A cysteine on a β-strand sat amid the hydrophobic and charged side chains of the binding site on the target, a nucleotidyltransferase from a Chloroflexota bacterium. All structures and outcomes described here were computed, and none was tested by experiment.

Target sequence: MTRLHTDHPLVQVETDLDGVPTLLRLNGVTHGEVGICNRWLVDDDWWREPVARHYYKLVTRDGLLCTVYLDEIRGTWHLERIFD

Starting minibinder, 73 residues: GHHNSYYSYDMSPRFRKLILPIIRRAKRRVRGNPHLERMAEELEYLLEYARSEEEMMIFNRKLDEFYEEARRL

Backbone model:
């Protein structure tokens, strides 16, 4: 699948009670034991297309380093980037 | 309005334990490139010694820079 037609593909993310990622499923692989490097909020209520995203840069026990975000408007999780 | 809001950087002990092997593997992958080797060594140093929010922010920025530059190989 090319990145030209999909900005940030959907990813399945499980969270703890505070909404922090604890597990993600990517390309049929379940990645548990998540460590959070940092997190930030993007809240862009621009006149055409509002954006509200909660970003997490994270690492998994099996060696995935990536950034995911919750799209707070749509209620969906997305993979922004894999560090490879 | 349009703004980015950054929460504090929070490098947990769990994150430190999980990322160290990844940095060491990346360092091996760039062996022979002195610039990238120095960047990886700096990441190892920061991971061991950074304690303040500013130092953790610097680690994260340099982590991003390292992978961006390594990708161009």
């Amino acid at each position: 699948m090319t990145r030209l037609h999909t900005d940030h593909p959907l990813v399945q993310v499980e969270t703890d009670l505070d909404g922090v990622p604890t597990l993600l499923r990517l390309n049929g692989v379940t990645h548990g034991e998540v460590g959070i490097c940092n997190r930030w909020l993007v809240d862009d209520d621009w006149w055409r297309e509002p954006v509200a995203r909660h970003y997490y840069k994270l690492v998994t026990r099996d060696g995935l380093l990536c950034t995911v975000y919750l799209d707070e408007i749509r209620g969906t999780w997305h993979l922004e980037r894999i560090f490879d | 309005g349009h703004h980015n809001s950054y929460y504090s950087y929070d490098m947990s002990p769990r994150f430190r334990k999980l990322i160290l092997p990844i940095i060491r593997r990346a360092k091996r992958r760039v062996r022979g490139n002195p610039h990238l080797e120095r960047m990886a060594e700096e990441l190892e140093y920061l991971l061991e010694y950074a304690r303040s929010e500013e130092e953790m922010m610097i680690f994260n920025r340099k982590l991003d820079e390292f992978y961006e530059e390594a990708r161009r190989l």

Each round modified the parent sequence, the best design up to that point, which was replaced only when a variant improved on it. Residues belong to the binder unless assigned to the target.

Round 1 made Gly1Lys at a loop residue that grazed target Asp44 and Trp46. Relative to the parent sequence, the predicted association was essentially unaltered. The lysine found no stable partner.

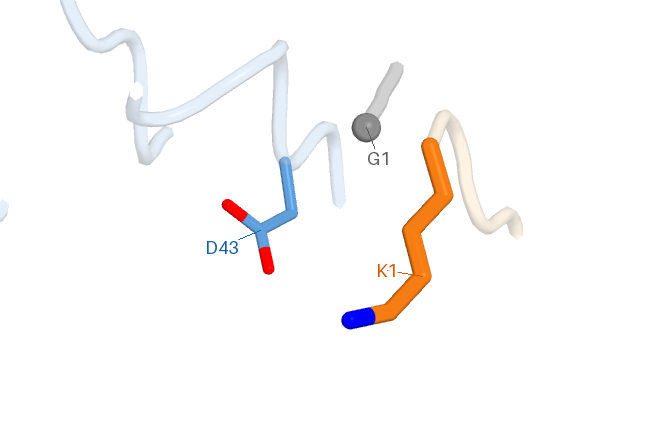
Gly1Lys near target Asp43, with the old residue gray, the new one orange and the target's residues blue. Each close-up shows one of several predicted models, with close polar atoms joined by dashes; the text goes by what most predictions agree on, which may be fewer bonds.

Round 2 combined Tyr6Leu, Asp10Ala, Asp64Phe and Tyr67Glu. Tyr6 and Asp10 had made only glancing contacts, whereas in helix 3 Asp64 had paired with target Lys57, and Tyr67 had rested on target Leu65, Phe83 and Asp84. The set appeared highly detrimental to predicted binding. No reliable pose emerged, possibly because a salt bridge was removed and a carboxylate placed beside hydrophobic and acidic residues.

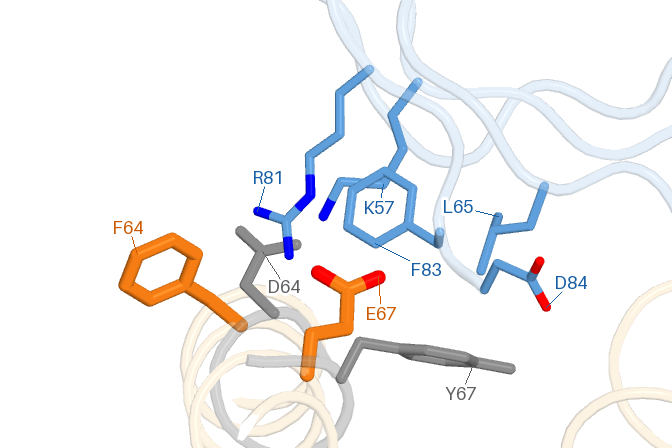
Tyr67Glu and Asp64Phe, overlaid on the parent pose, near target Lys57, Leu65 and Phe83.

Round 3 introduced Tyr7Thr in the strand, where the ring lay against target Trp40, and Leu63Met, where leucine brushed target Lys57 and Leu65. The pair left predicted affinity about the same. Thr7 met target Asn38, Met63 met target Cys37 and Lys57, and Ser8 hydrogen-bonded to target Arg39, perhaps offsetting the lost aromatic contact.

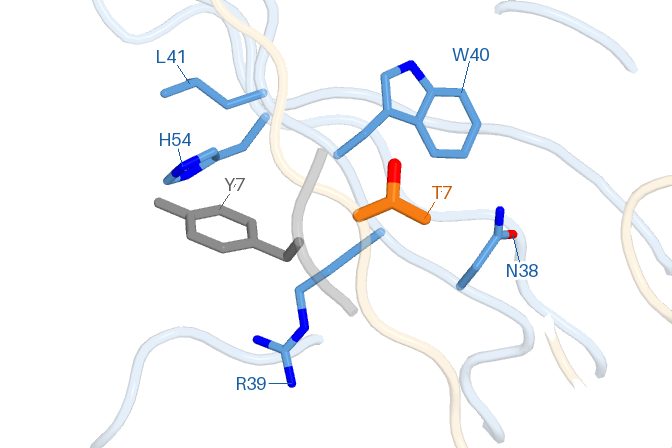
Tyr7Thr near target Asn38, Arg39 and Trp40.

Round 4 paired Leu18Ser, at a helix 1 residue contacting target Glu33, Val59 and Arg61, with Tyr67Val, at the ring covering target Leu65 and Phe83. The model suggested far lower affinity than before. The binder could not be placed reliably, plausibly because both helices had lost nonpolar bulk.

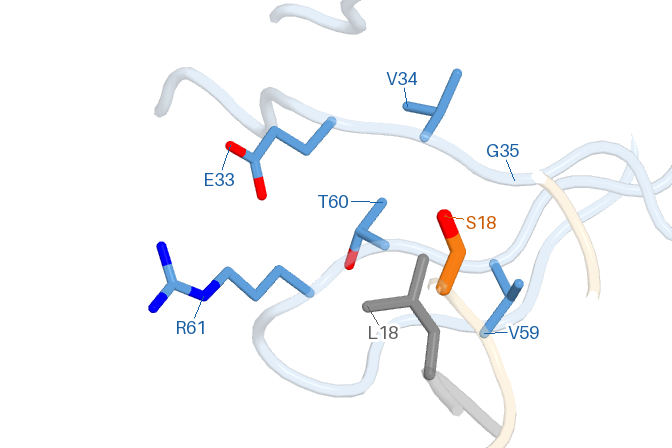
Leu18Ser near target Glu33, Val59 and Arg61.

Round 5 comprised Ser5Asn, Tyr7Phe, Asp10Asn and Leu18Lys. Ser5 and Asp10 had been peripheral, while Tyr7 had touched target Trp40 and Leu18 the patch around target Val59. Together the substitutions greatly weakened the modelled association, leaving no dependable pose. A charge against that valine may have been costly, although Leu18Lys was not tested alone.

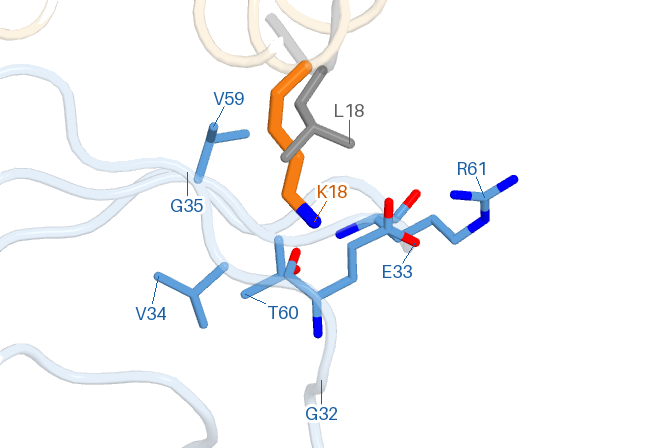
Leu18Lys, overlaid on the parent pose, near target Glu33, Val59 and Arg61.

Round 6 made Ile22Val, where helix 1 met target Val59 and Gly63, and Glu44Ile, at a helix 2 position without a lasting target contact. The pair appeared beneficial to predicted binding and was carried forward. Val22 lay against target Gly63 and Leu65, while Ile44 stayed off the interface. The smaller valine may have fitted better, but an indirect effect of Ile44 was also possible.

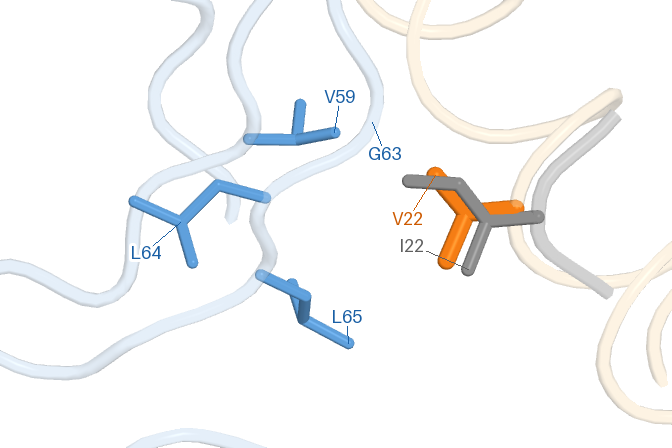
Ile22Val near target Val59, Gly63 and Leu65.

Round 7 tested Asn60Asp in helix 3, where the amide touched target Cys37 and Asn38 and hydrogen-bonded to target Lys57. The substitution increased predicted affinity and entered the parent sequence. Asp60 formed a hydrogen bond with target Asn38 and a salt bridge with target Lys57, so the gain probably came from adding a complementary charge with little change in shape.

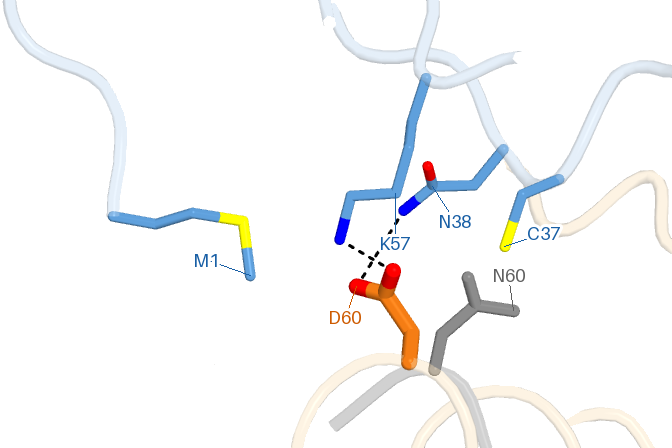
Asn60Asp near target Cys37, Asn38 and Lys57.

Round 8 combined Asp10His, Arg14Glu, Phe15Gly and the reversion Asp60Asn. Asp10 had bonded through its backbone to target Cys37, Arg14 had formed a salt bridge with target Glu33, and Phe15 had covered target Gly35, Ile36, Cys37 and Val59. The model left affinity roughly where it was. Glu14 and Gly15 kept only faint contact, and position 60 lost its salt bridge. Compensation may have come from His10 and Ser12 on target Ile36, Ile19 on target Cys37, and a hydrogen bond from Ser8 to target Arg39.

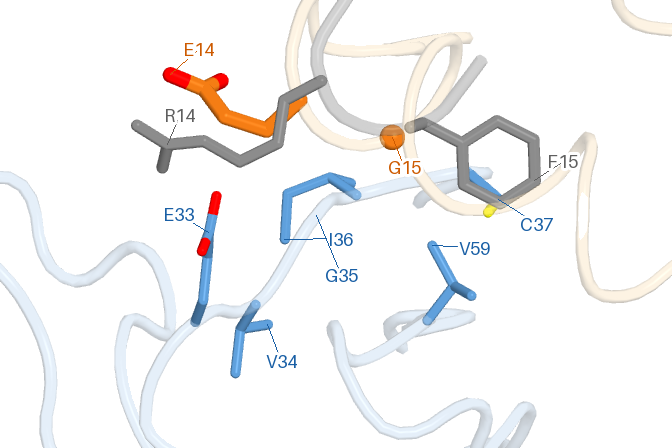
Phe15Gly and Arg14Glu near target Glu33, Ile36, Cys37 and Val59.

Round 9 introduced Tyr9Phe, Leu18Phe, Arg29Gly and Asp60Ala. Tyr9 had touched target Asn38, Leu18 target Val59 and Arg61, and Arg29 the backbone of target Asp84, while Asp60 had paired with target Lys57. The predicted association was much weaker than that of the parent sequence. Phe9 kept its contact and Phe18 spread over more surface, so the lost polar bonds of Arg29 and Asp60 were a plausible cause.

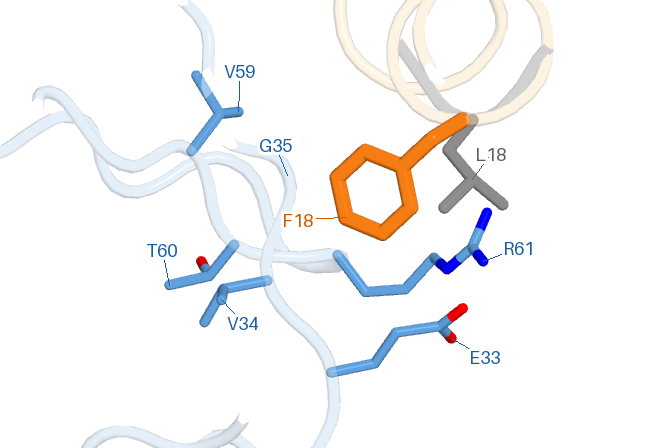
Leu18Phe near target Glu33, Val59 and Arg61, with the parent overlaid on the new pose.

Round 10 made Tyr6Met and Ser8Glu, at strand residues paired with target Leu41 and Arg39, respectively. These appeared inconsequential for predicted binding. The backbone hydrogen bonds persisted, presumably because such pairing depends little on side chains.

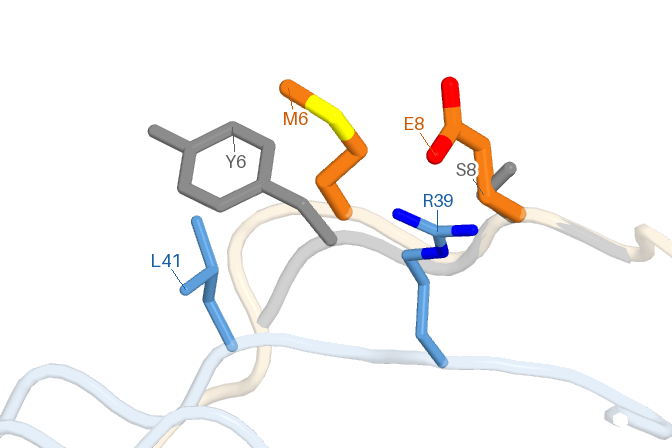
Ser8Glu and Tyr6Met near target Arg39 and Leu41.

Round 11 brought together Asp10Leu, Arg14Leu, Phe15Asp and Glu68Gln. The first three positions had lined the target from Glu33 to Cys37, and Glu68 had paired with target Arg81. The set sharply decreased predicted affinity. The binder shifted, Leu10, Leu14 and Gln68 disengaged, and Ser8 lost its backbone bond to target Arg39. Asp15 hydrogen-bonded to the backbone of target Ile36, but its charge probably suited this nonpolar patch poorly.

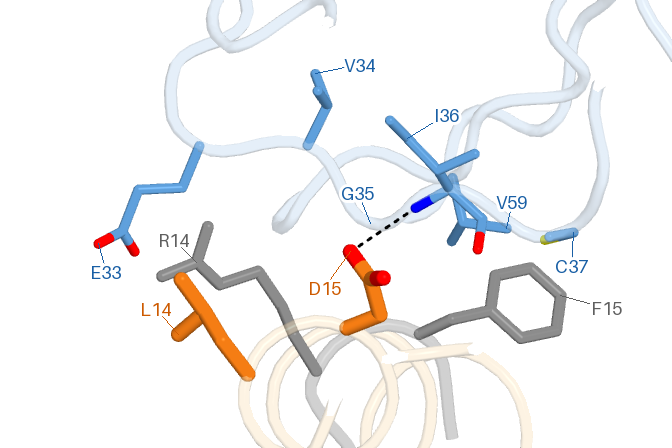
Phe15Asp and Arg14Leu near target Glu33, Ile36 and Val59.

Round 12 tested Ser12Thr at a loop residue that skimmed target Ile36. Modelled affinity stayed about where it was. Thr12 settled against that isoleucine and hydrogen-bonded to its backbone, so the contacts did not explain the lack of gain.

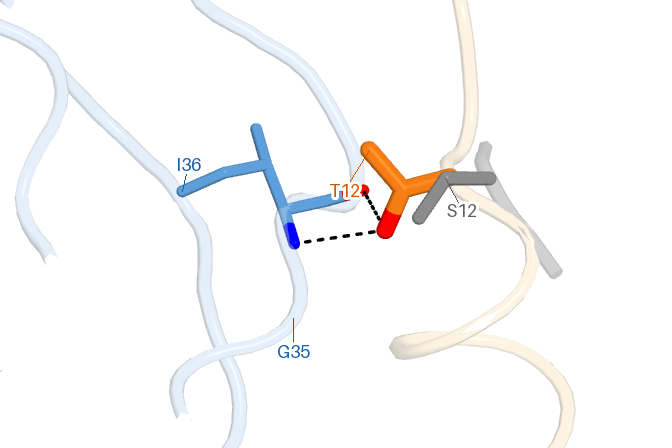
Ser12Thr near target Gly35 and Ile36.

Round 13 paired Tyr6His, opposite target Leu41, with Arg14Glu, at the salt bridge to target Glu33. The computed association was largely unchanged. His6 retained the backbone bond, while Glu14 made little contact, suggesting that this salt bridge was dispensable.

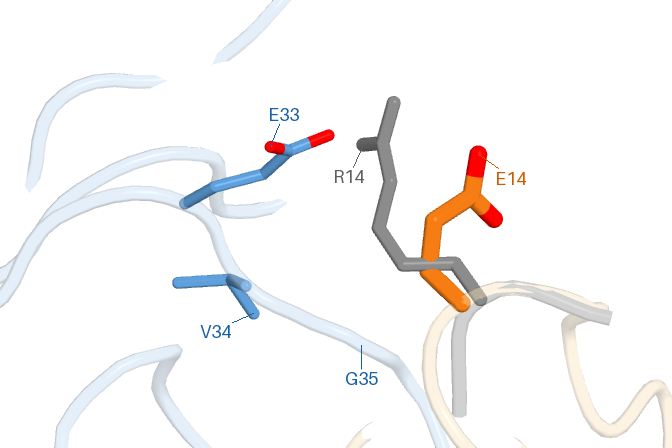
Arg14Glu near target Glu33, Val34 and Gly35.

Round 14 comprised Ser8Val, Ile19Met, Asn33His and Glu68Asp. Ser8 had contacted target Arg39, Ile19 target Val59 and Leu65, and Glu68 target Arg81, while Asn33 had no stable partner. The set appeared beneficial to predicted binding and was retained. Those contacts all persisted, and Phe59 now reached target Cys37. Valine's preference for strands or methionine's flexibility may have helped, but neither was isolated.

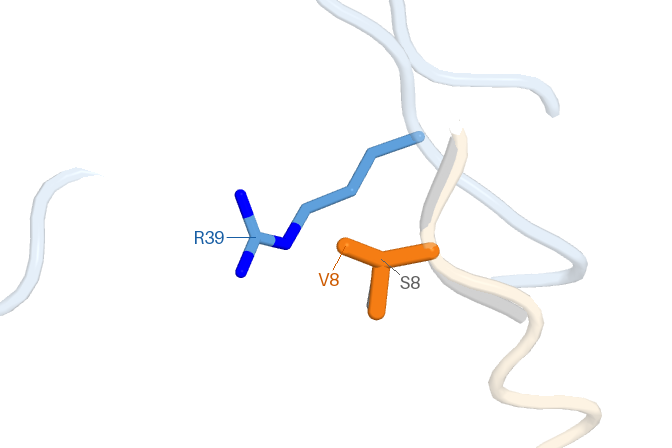
Ser8Val beside target Arg39.

Round 15 made Phe59Tyr and Leu63Ala, where helix 3 rested on target Cys37 and Leu65, respectively. The pair decreased predicted affinity. Tyr59 kept its contact but Ala63 did not, suggesting a loss of hydrophobic packing, though the added hydroxyl may also have mattered.

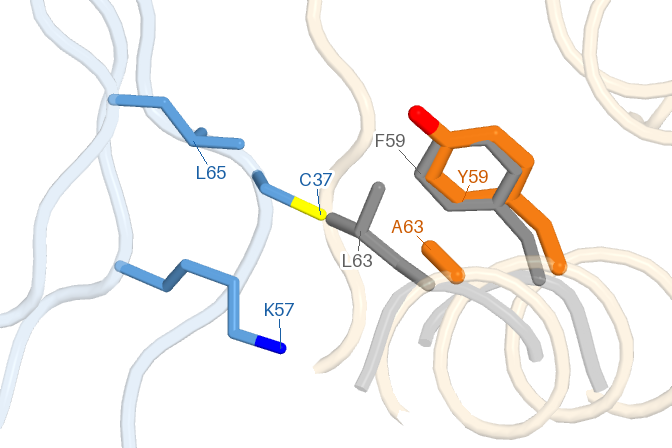
Phe59Tyr and Leu63Ala near target Cys37, Lys57 and Leu65.

Round 16 combined Met11Leu, Arg14Phe, Phe15Asp and Asp60Asn. Met11 had bonded to the backbone of target Cys37, Arg14 and Phe15 had covered the adjoining stretch, and Asp60 had paired with target Lys57. The model put affinity far lower than before. Positions 11 and 12 lost their backbone bonds, and positions 14 and 60 their salt bridges. Asp15 again bonded to the backbone of target Ile36, perhaps at the cost of partly burying its charge.

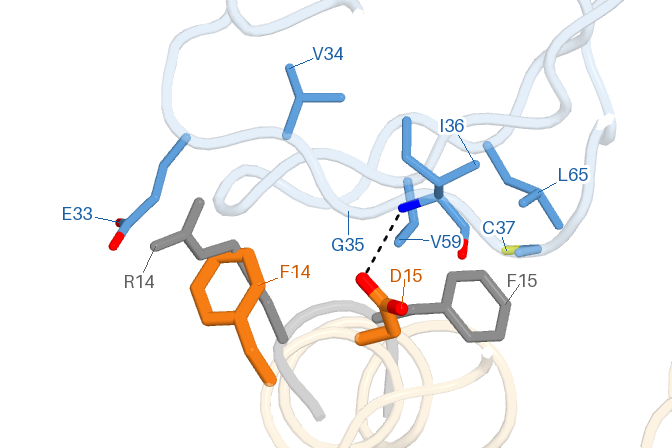
Phe15Asp and Arg14Phe near target Glu33, Gly35, Ile36 and Cys37.

Round 17 introduced Val8Thr, opposite target Arg39, and Phe15Met, at the ring spanning target Gly35 to Cys37 and Val59. The predicted association remained about the same. Thr8 preserved the strand pairing, although Met11 and Ser12 lost backbone bonds. Met15 no longer reached target Val59 but covered the rest of the patch, which apparently sufficed.

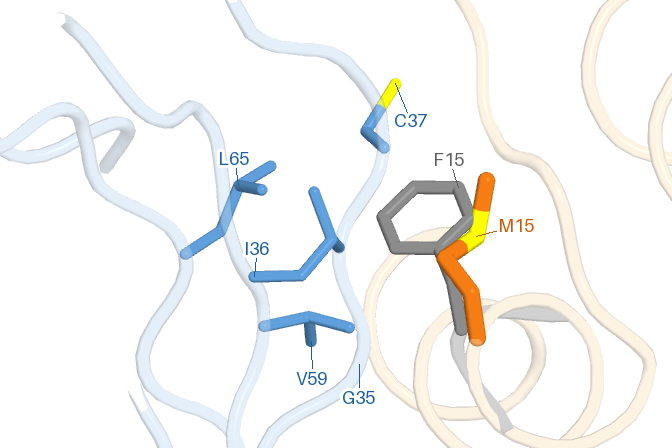
Phe15Met near target Gly35, Ile36, Cys37 and Val59.

The best design came from round 14 and was predicted to bind far better than the starting one. It carried Ser8Val, Ile19Met, Ile22Val, Asn33His, Glu44Ile, Asn60Asp and Glu68Asp.

Final sequence: GHHNSYYVYDMSPRFRKLMLPVIRRAKRRVRGHPHLERMAEELIYLLEYARSEEEMMIFDRKLDEFYDEARRL

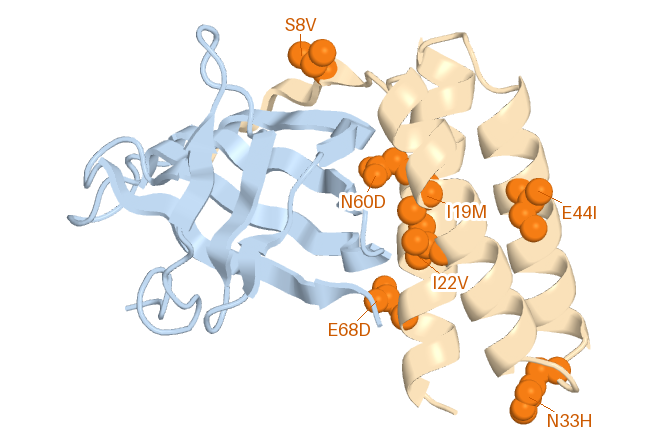
The final complex, with the target pale blue, the binder pale orange and side chains that differ from the start as orange spheres.

Overall, the predictions favored a binder whose strand and following loop, from Asn4 to Ser12, paired through the backbone with the target between Ile36 and Asp43, with varied side chains tolerated at positions 6 to 8. Beside this, they favored nonpolar packing by Leu18, Met19, Val22, Phe59, Leu63 and Tyr67 over target Cys37, Val59, Gly63, Leu65 and Phe83, although that evidence came from combined substitutions. The clearest single preference was for aspartate at position 60, which joined Asp64 at target Lys57, while Asp68 paired with target Arg81. Arg14 was replaceable, and position 15 accommodated methionine or even glycine alongside other changes. The features to avoid, each seen only in combination, were aspartate at position 15, a polar or charged residue at 18, alanine at 60 or 63, and the loss of Asp64 or the Tyr67 ring.